# Side-chain substitutions in a nanobody against a Bacillaceae transposase

The target was a transposase from Bacillaceae.

Target sequence, possibly a single domain: MKGKEGTKGFFVFSKKHGRTYVYLVRATYKNQKKKNIPLFSFGRLEDALNNMYDWRDNFDLFPILLSELGYSWEDLHEWILTLETGYSKYGRKLCIAND

Starting nanobody, numbered sequentially like the target: EVQLVESGGGVVQPGGSLRLSCAASGFTDSKYHMYWYRQAAGIERELIAAISDGGSTRYVDSVKGRFTISRDNSENTMYLQMNSLRAEDTGLYYCARYRRGSVRAFSQESFIWGQGTLVTVSS

Here is the predicted structure of the unmutated complex.
């Protein structure tokens, strides 16, 4: 999800050995090339969703690293919407959400 | 336990408007996100709009600027205001909510669904 100022990170999904992993990355530009910098690893897709439900139920559990990066309650809900539906914040079905 | 009932569908001319409602019952608390999906004949259901328990919204490109999702937690009701309707908006409209306890991401099997309300856009 593009953040409030457009500098916040977004989800990247990576398949490794038949498993899907969820990362939060931020785009940067170095020598006019776009490069994604990893900010946080949520682990496997289903674990990520379970952890997000735990954080929604008790926000004191929200990782301090994410809070220090400027993520909040609203970001958590956006992430849950994406993982529940398989649609990005721009309303496009994610390629990884297909069989 | 939780039941969802859609209403407000009907027949309308292109360019017209409709307002759909989704009434929730069965001790729904407000922490869950809610969704509108639609299904045209011969096509899988597609997400069209989402609203969080805090009121944040998301729309797919095909409805942005024409549809508005909202919710009234005091009445346990979600709405979809549909303006500038087009023939391709014809279909069965469902409200939905994700069932906690399923950890199968990207799965419509994890949703609680209403019965649907039919919207027909034709001259």

All structures and binding effects were computed, and none was tested experimentally.

## Glutamate in place of Arg58

With glutamate in place of Arg58, in CDR2, predicted binding went down from that of the starting design. The arginine had formed a salt bridge with target Glu78, hydrogen-bonded to Thr82 and the backbones of Glu78 and Tyr87, and lain against Leu81, Ser88 and Lys89. The mutant could not be placed reliably on the target, so repulsion between the new carboxylate and Glu78 was only an inference.

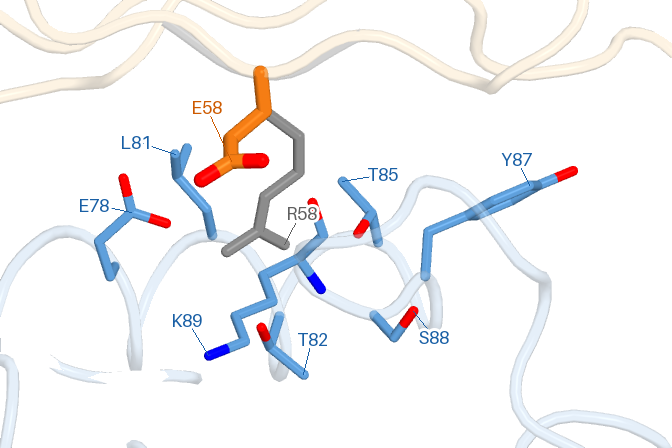
Glutamate (orange) in place of Arg58 (gray), overlaid on the earlier pose, with target Glu78, Thr82 and Tyr87 in blue. Dashes in these pictures mark polar contacts in a single prediction; the text goes by what most predictions agree on, which may be fewer bonds.

## Tyrosine in place of Phe106

Given tyrosine in place of Phe106, in CDR3, the nanobody ended up a weaker predicted binder. The phenylalanine had nestled among target Phe13, Leu45, Leu83, Gly86, Ile96 and Ala97, with a main-chain hydrogen bond to Leu83. This largely nonpolar pocket may have had neither room nor a partner for a hydroxyl, although no trustworthy model of the mutant complex emerged.

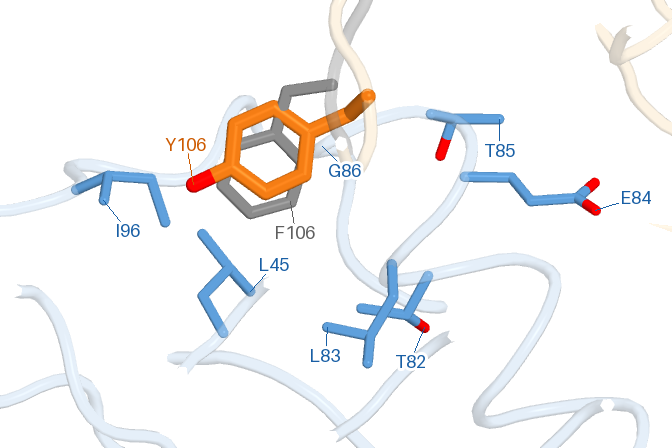
Tyrosine in place of Phe106, with target Leu45, Leu83, Gly86 and Ile96.

## Proline in place of Ala105

The mutant with proline in place of Ala105, in CDR3, was built from the starting design and was predicted to be the stronger binder. Alanine had touched only target Leu45, whereas proline also reached Glu46 and Leu49 on the same helix. Its ring probably covered more surface and may have stiffened the loop beside the binder's Phe106. This mutant became the running best.

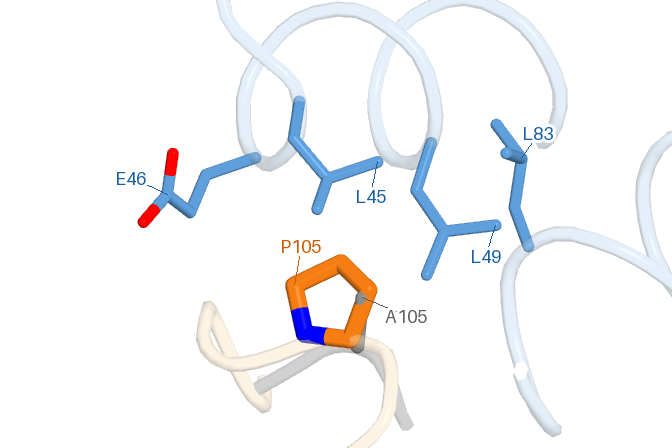
Proline in place of Ala105, with target Leu45, Glu46 and Leu49.

## Lysine in place of Ser56

The model suggested that lysine in place of Ser56, in CDR2, left affinity about where it was. Serine had grazed target Glu74, while lysine formed a salt bridge with Glu78. Further salt bridges appeared elsewhere, but the binder's His33, Lys64 and Pro105 lost contacts with target His77, Tyr90 and Leu49, respectively. Gains and losses may have cancelled, and serine was retained.

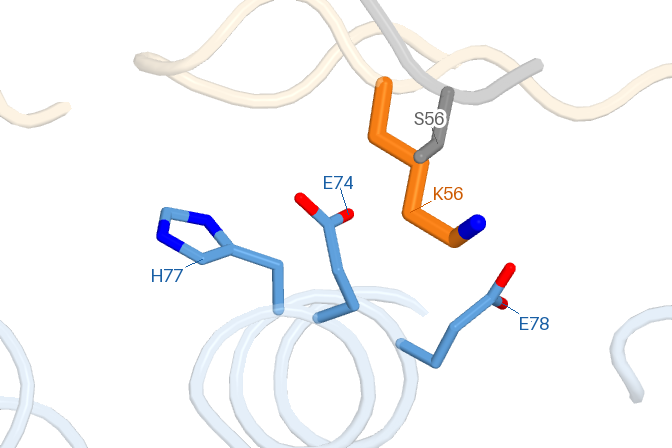
Lysine in place of Ser56, with target Glu74, His77 and Glu78.

## Tyrosine in place of Phe111

According to the model, tyrosine in place of Phe111, in CDR3, moved binding downward from the running best. Phenylalanine had lightly brushed target Glu84 and Thr85, and tyrosine made a hydrogen bond to the Glu84 backbone. That bond perhaps failed to repay the cost of stripping water from the hydroxyl. The substitution was dropped.

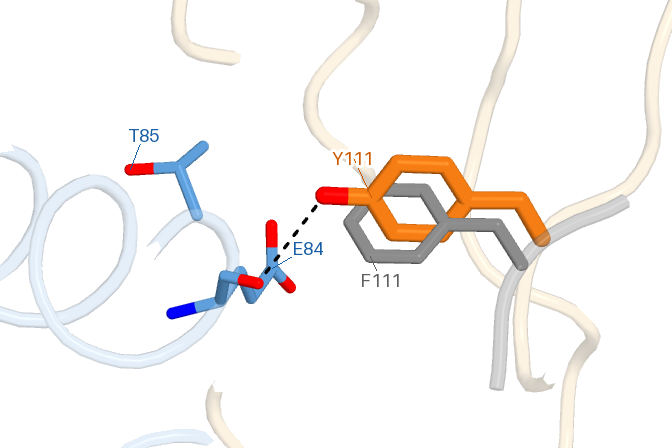
Tyrosine in place of Phe111, with target Glu84 and Thr85.

## Isoleucine in place of Gly54

With isoleucine in place of Gly54, in CDR2, predicted binding went up. Glycine had made no lasting contact, whereas isoleucine rested against target Glu74 and His77, plausibly covering an exposed stretch of helix. The binder also gained a backbone hydrogen bond from Leu47 to target Tyr87 and a contact from Phe111 to target Thr85. The isoleucine was carried forward alongside Pro105.

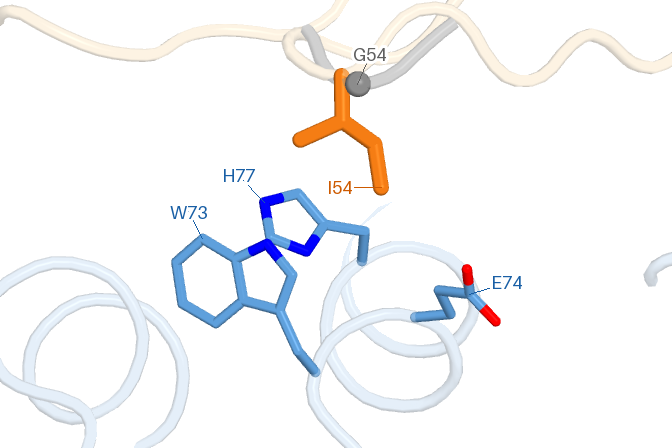
Isoleucine in place of Gly54, with target Trp73, Glu74 and His77.

## Methionine in place of Phe111

Given methionine in place of Phe111, the nanobody was expected to bind much like the running best. The ring had by now settled against target Glu84 and Thr85, which methionine only skimmed. Meanwhile, the binder's Phe106 gained a main-chain hydrogen bond to target Leu83 and a contact with Leu94. A flexible nonpolar chain seemed an adequate stand-in, but phenylalanine stayed.

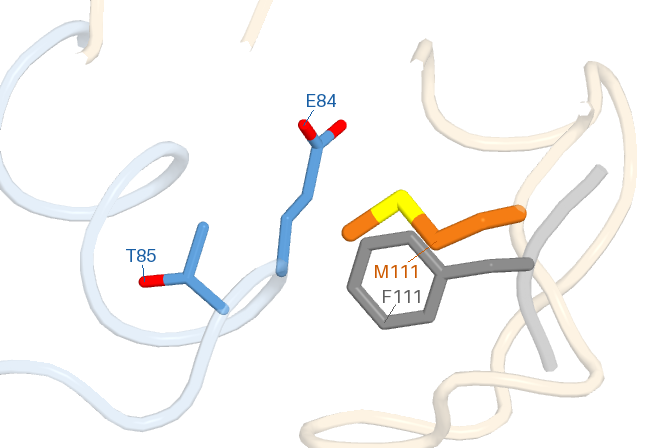
Methionine in place of Phe111, with target Glu84 and Thr85.

## Lysine in place of Tyr98

Built from the running best, the mutant with lysine in place of Tyr98, in CDR3, was the stronger predicted binder. Tyrosine had contacted target Leu49 and Glu84, and lysine kept only Glu84. Its positive charge may have suited that acidic neighbour, although no salt bridge was seen.

Among other shifts, the binder's Val103 reached target Tyr53, its Phe106 gained contacts in the pocket, and its Arg100 no longer lay near the like-charged target Arg56, while its Lys31 and Leu47 lost hydrogen bonds. The benefit may therefore have been partly indirect. Lys98 joined the running best.

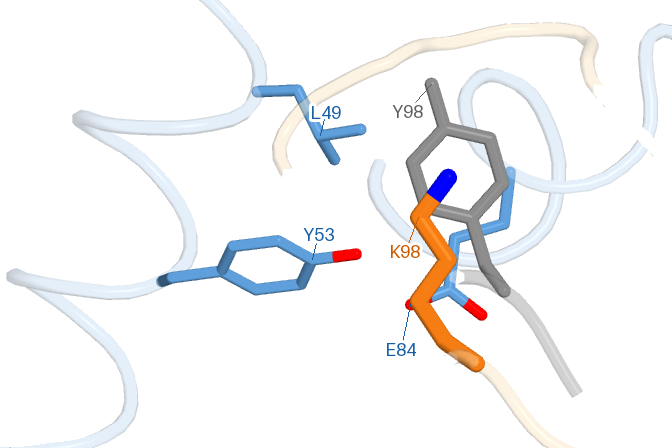
Lysine in place of Tyr98, with target Leu49, Tyr53 and Glu84.

## Threonine in place of Lys31

The model indicated that threonine in place of Lys31, in CDR1, left affinity essentially unchanged. Lysine had leaned on target Arg56 and made a backbone hydrogen bond to it, whereas threonine scarcely reached it. These contacts apparently contributed little, and the substitution was not adopted.

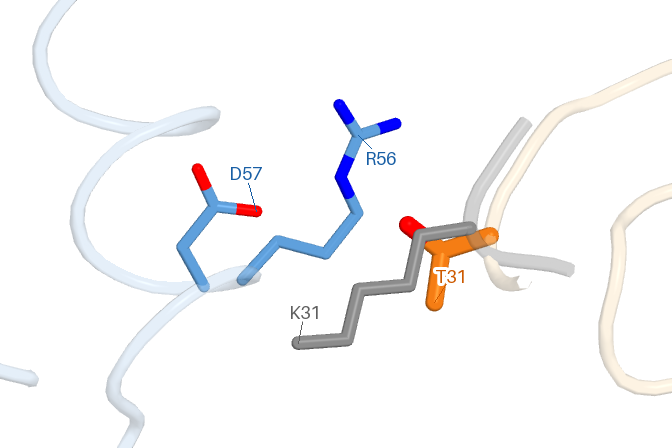
Threonine in place of Lys31, with target Arg56 and Asp57.

## Tryptophan in place of Arg58

In the model, tryptophan in place of Arg58 moved binding neither up nor down. The salt bridge to target Glu78 and hydrogen bond to Thr82 disappeared. Instead, the indole lay against target Leu81, Tyr87, Lys89 and Gly91, with hydrogen bonds to the backbones of Ser88 and Lys89. Either these contacts compensated or arginine's polar network was worth less than it appeared. Arginine remained.

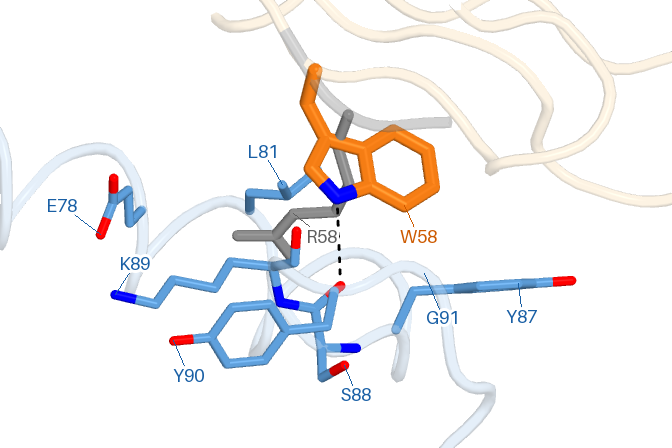
Tryptophan in place of Arg58, with target Leu81, Tyr87, Ser88 and Lys89.

## Phenylalanine in place of Ser56

With phenylalanine in place of Ser56, predicted binding held steady. Serine, by this stage hydrogen-bonded to target Glu78, gave way to a ring spanning His77, Glu78 and Leu81, and the binder's Arg58 lost its salt bridge. Added surface contact may have balanced the polar losses, and the running best was unchanged.

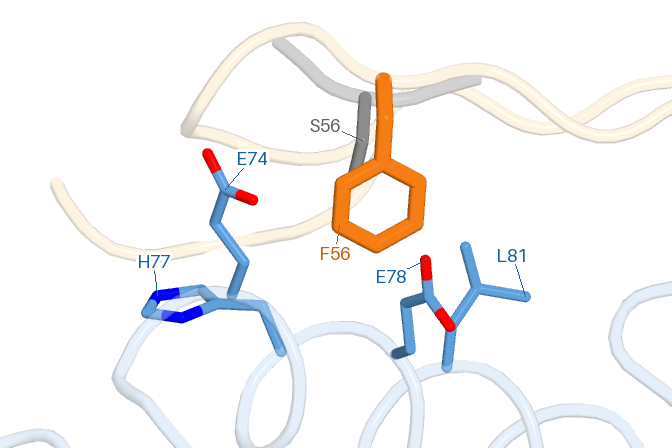
Phenylalanine in place of Ser56, with target His77, Glu78 and Leu81.

## Serine in place of Asp53

Given serine in place of Asp53, in CDR2, the nanobody ended up a stronger predicted binder. Both residues hydrogen-bonded to target His77, and the binder's Lys31 lost a backbone hydrogen bond to target Arg56 while approaching its positive charge, so the contacts did not explain the gain. Possibly a small neutral hydroxyl was cheaper to bury than a carboxylate. Ser53 was carried forward.

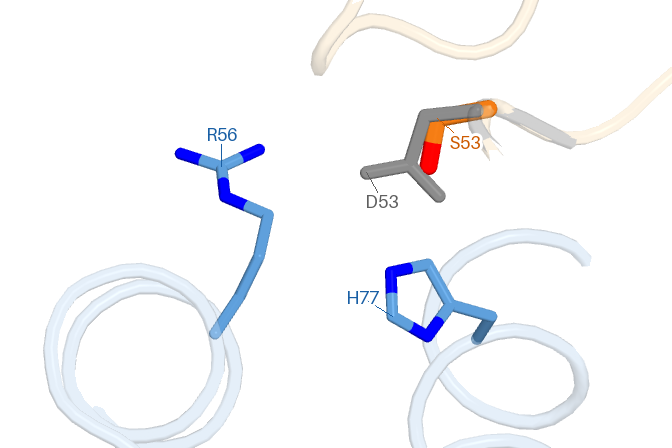
Serine in place of Asp53, with target Arg56 and His77.

## Glutamine in place of Val103

The mutant with glutamine in place of Val103, in CDR3, was derived from the new running best and computed to bind neither more nor less strongly. Glutamine preserved valine's contacts with target Asn50 and Tyr53 and added a hydrogen bond to Asn50. That bond may merely have replaced one to water. Valine was kept.

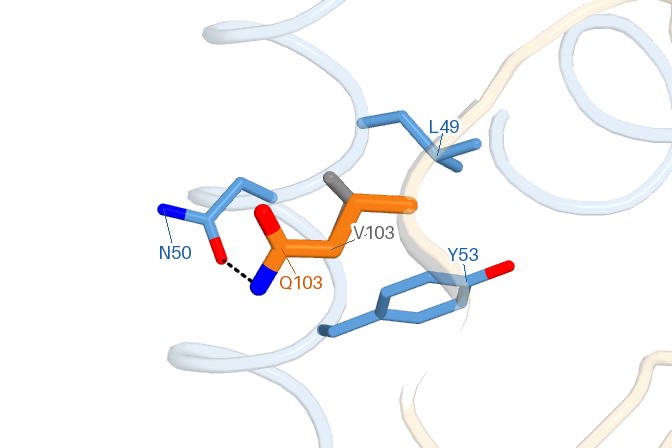
Glutamine in place of Val103, with target Asn50 and Tyr53.

## Proline in place of Arg58

The model suggested that proline in place of Arg58 left affinity roughly as before. Proline still touched target Leu81 and Lys89 but made none of arginine's polar interactions, and the binder's Ser56 lost its hydrogen bond to target Glu78. That network thus appeared dispensable in this background, although proline was not adopted.

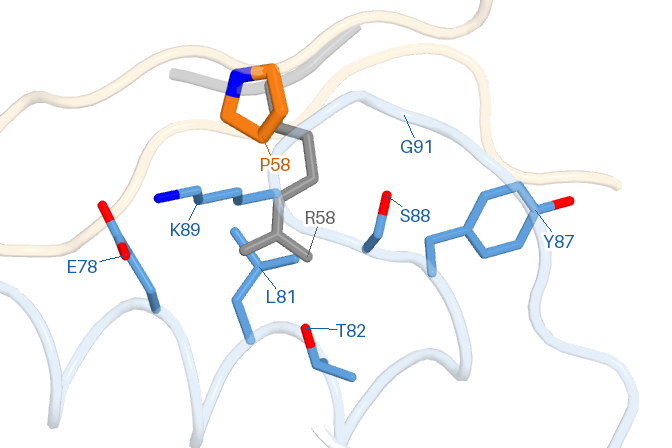
Proline in place of Arg58, with target Glu78, Leu81 and Lys89.

## Aspartate in place of Lys31

According to the model, aspartate in place of Lys31 shifted binding in neither direction. Lysine had formed a salt bridge with target Asp57 while sitting near the positive Arg56. Aspartate made a backbone hydrogen bond to Arg56 but sat near the negative Asp57. Either charge met a like-charged neighbour, which may explain the indifference. Lysine stayed.

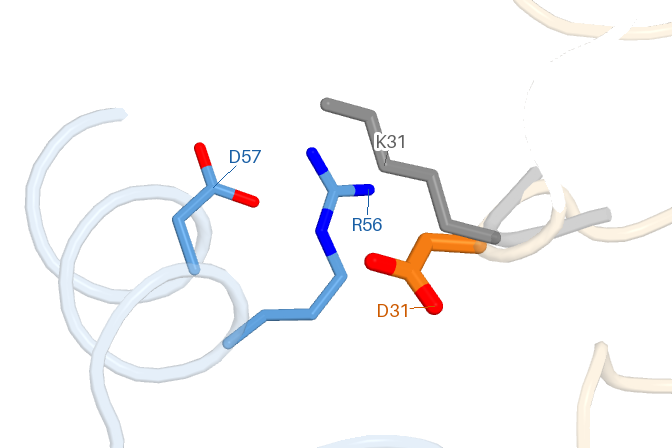
Aspartate in place of Lys31, with target Arg56 and Asp57.

## Leucine in place of Arg58

With leucine in place of Arg58, predicted binding stayed level. Leucine retained contacts with target Leu81, Lys89 and Gly91 while giving up the salt bridge and hydrogen bonds. Like tryptophan and proline, it suggested that uncharged contact with Leu81 and Lys89 sufficed here. The running best kept its arginine.

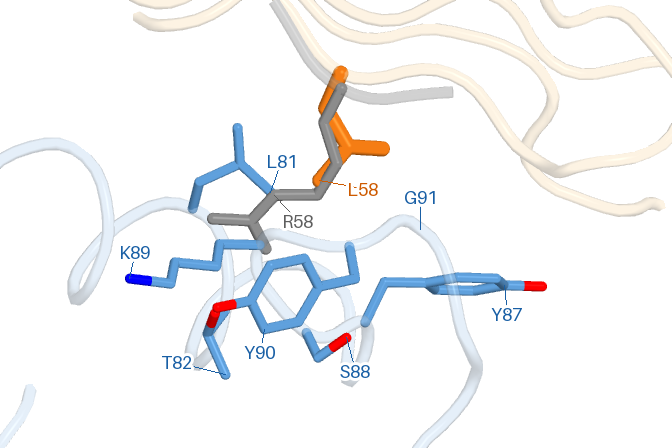
Leucine in place of Arg58, with target Leu81, Lys89 and Gly91.

## Isoleucine in place of Phe111

Given isoleucine in place of Phe111, the nanobody ended up a far weaker predicted binder. Phenylalanine had rested on target Glu84, whereas isoleucine made no consistent contact. This loss alone hardly explained so large a drop, since methionine had been tolerated with little contact. Branching next to the backbone may have disturbed the shape of CDR3. The substitution was discarded.

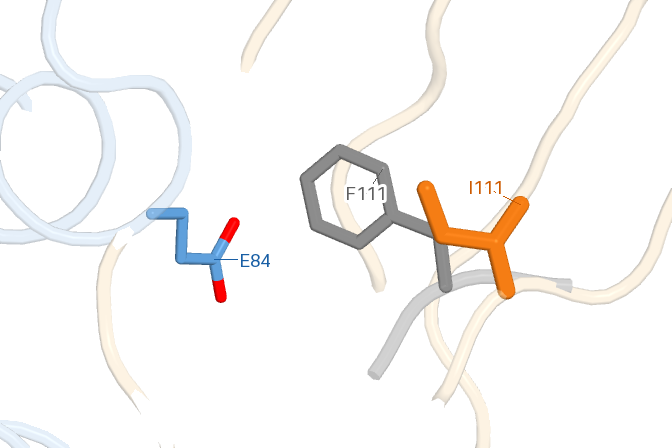
Isoleucine in place of Phe111, with target Glu84.

## Tryptophan in place of Arg104

Made from the running best, the mutant with tryptophan in place of Arg104, in CDR3, was predicted to be neither stronger nor weaker. Arginine had only grazed target Leu49, and tryptophan lay against Glu46. An acidic side chain probably offered the large ring little nonpolar surface, and arginine was retained.

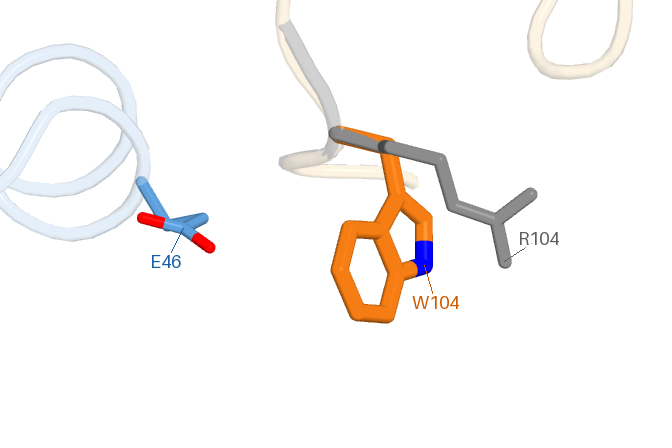
Tryptophan in place of Arg104, with target Glu46.

## Valine in place of Pro105

The model indicated that valine in place of Pro105 left affinity about where it was. Proline had contacted target Leu45 and Glu46, while valine met Leu45, Leu49 and Leu83. Their similar performance suggested that compact nonpolar bulk, more than ring rigidity, underlay the earlier gain over alanine. Proline remained.

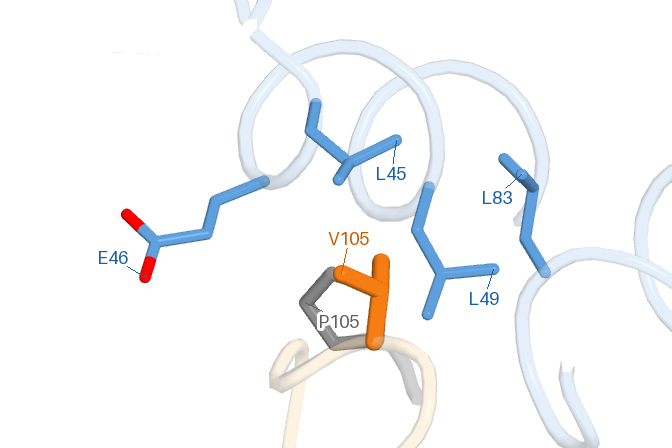
Valine in place of Pro105, with target Leu45, Glu46, Leu49 and Leu83.

## The resulting design and the target's preferences

The best design overall carried serine in place of Asp53, isoleucine in place of Gly54, lysine in place of Tyr98 and proline in place of Ala105. It was predicted to bind far better than the starting nanobody, and its interface was modelled with confidence.

Final sequence: EVQLVESGGGVVQPGGSLRLSCAASGFTDSKYHMYWYRQAAGIERELIAAISSIGSTRYVDSVKGRFTISRDNSENTMYLQMNSLRAEDTGLYYCARKRRGSVRPFSQESFIWGQGTLVTVSS

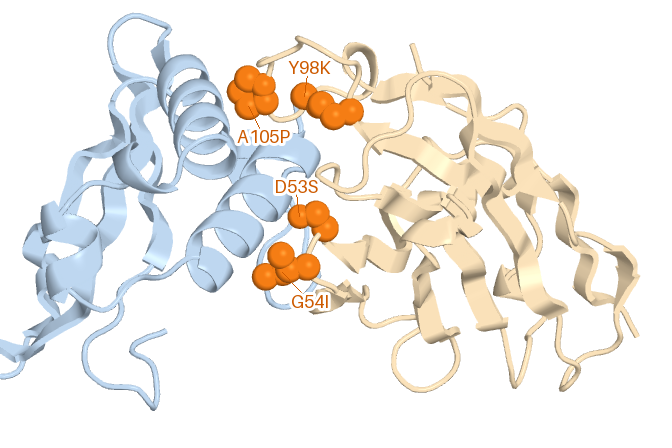
The whole final complex, with the target pale blue, the binder pale orange and side chains differing from the start as orange spheres.

The modelled interface centred on the target helix running from Trp73 to Thr85 and the loop following it. The binder's His33 and Tyr35 met that helix, while its framework residues Leu47 and Val60 contacted target Tyr87, and its Asp61 paired with target Arg92. None of these positions was varied, so their preferences remained unknown.

In CDR3, the predictions favored phenylalanine at 106 for the nonpolar pocket, proline or valine at 105 against target Leu45, lysine at 98 beside target Glu84, and phenylalanine or methionine at 111. In CDR2, they favored a small neutral hydrogen-bonding residue at 53 and aliphatic bulk at 54, both facing target His77. Position 58 accepted arginine or uncharged side chains touching target Leu81 and Lys89. The substitutions tried at binder positions 31, 56, 103 and 104 brought no predicted benefit, even when they added contacts.

The predictions disfavored a hydroxyl on the ring at 106 or 111, glutamate at 58 (tested only in the starting design) and, most strongly, the beta-branched isoleucine at 111.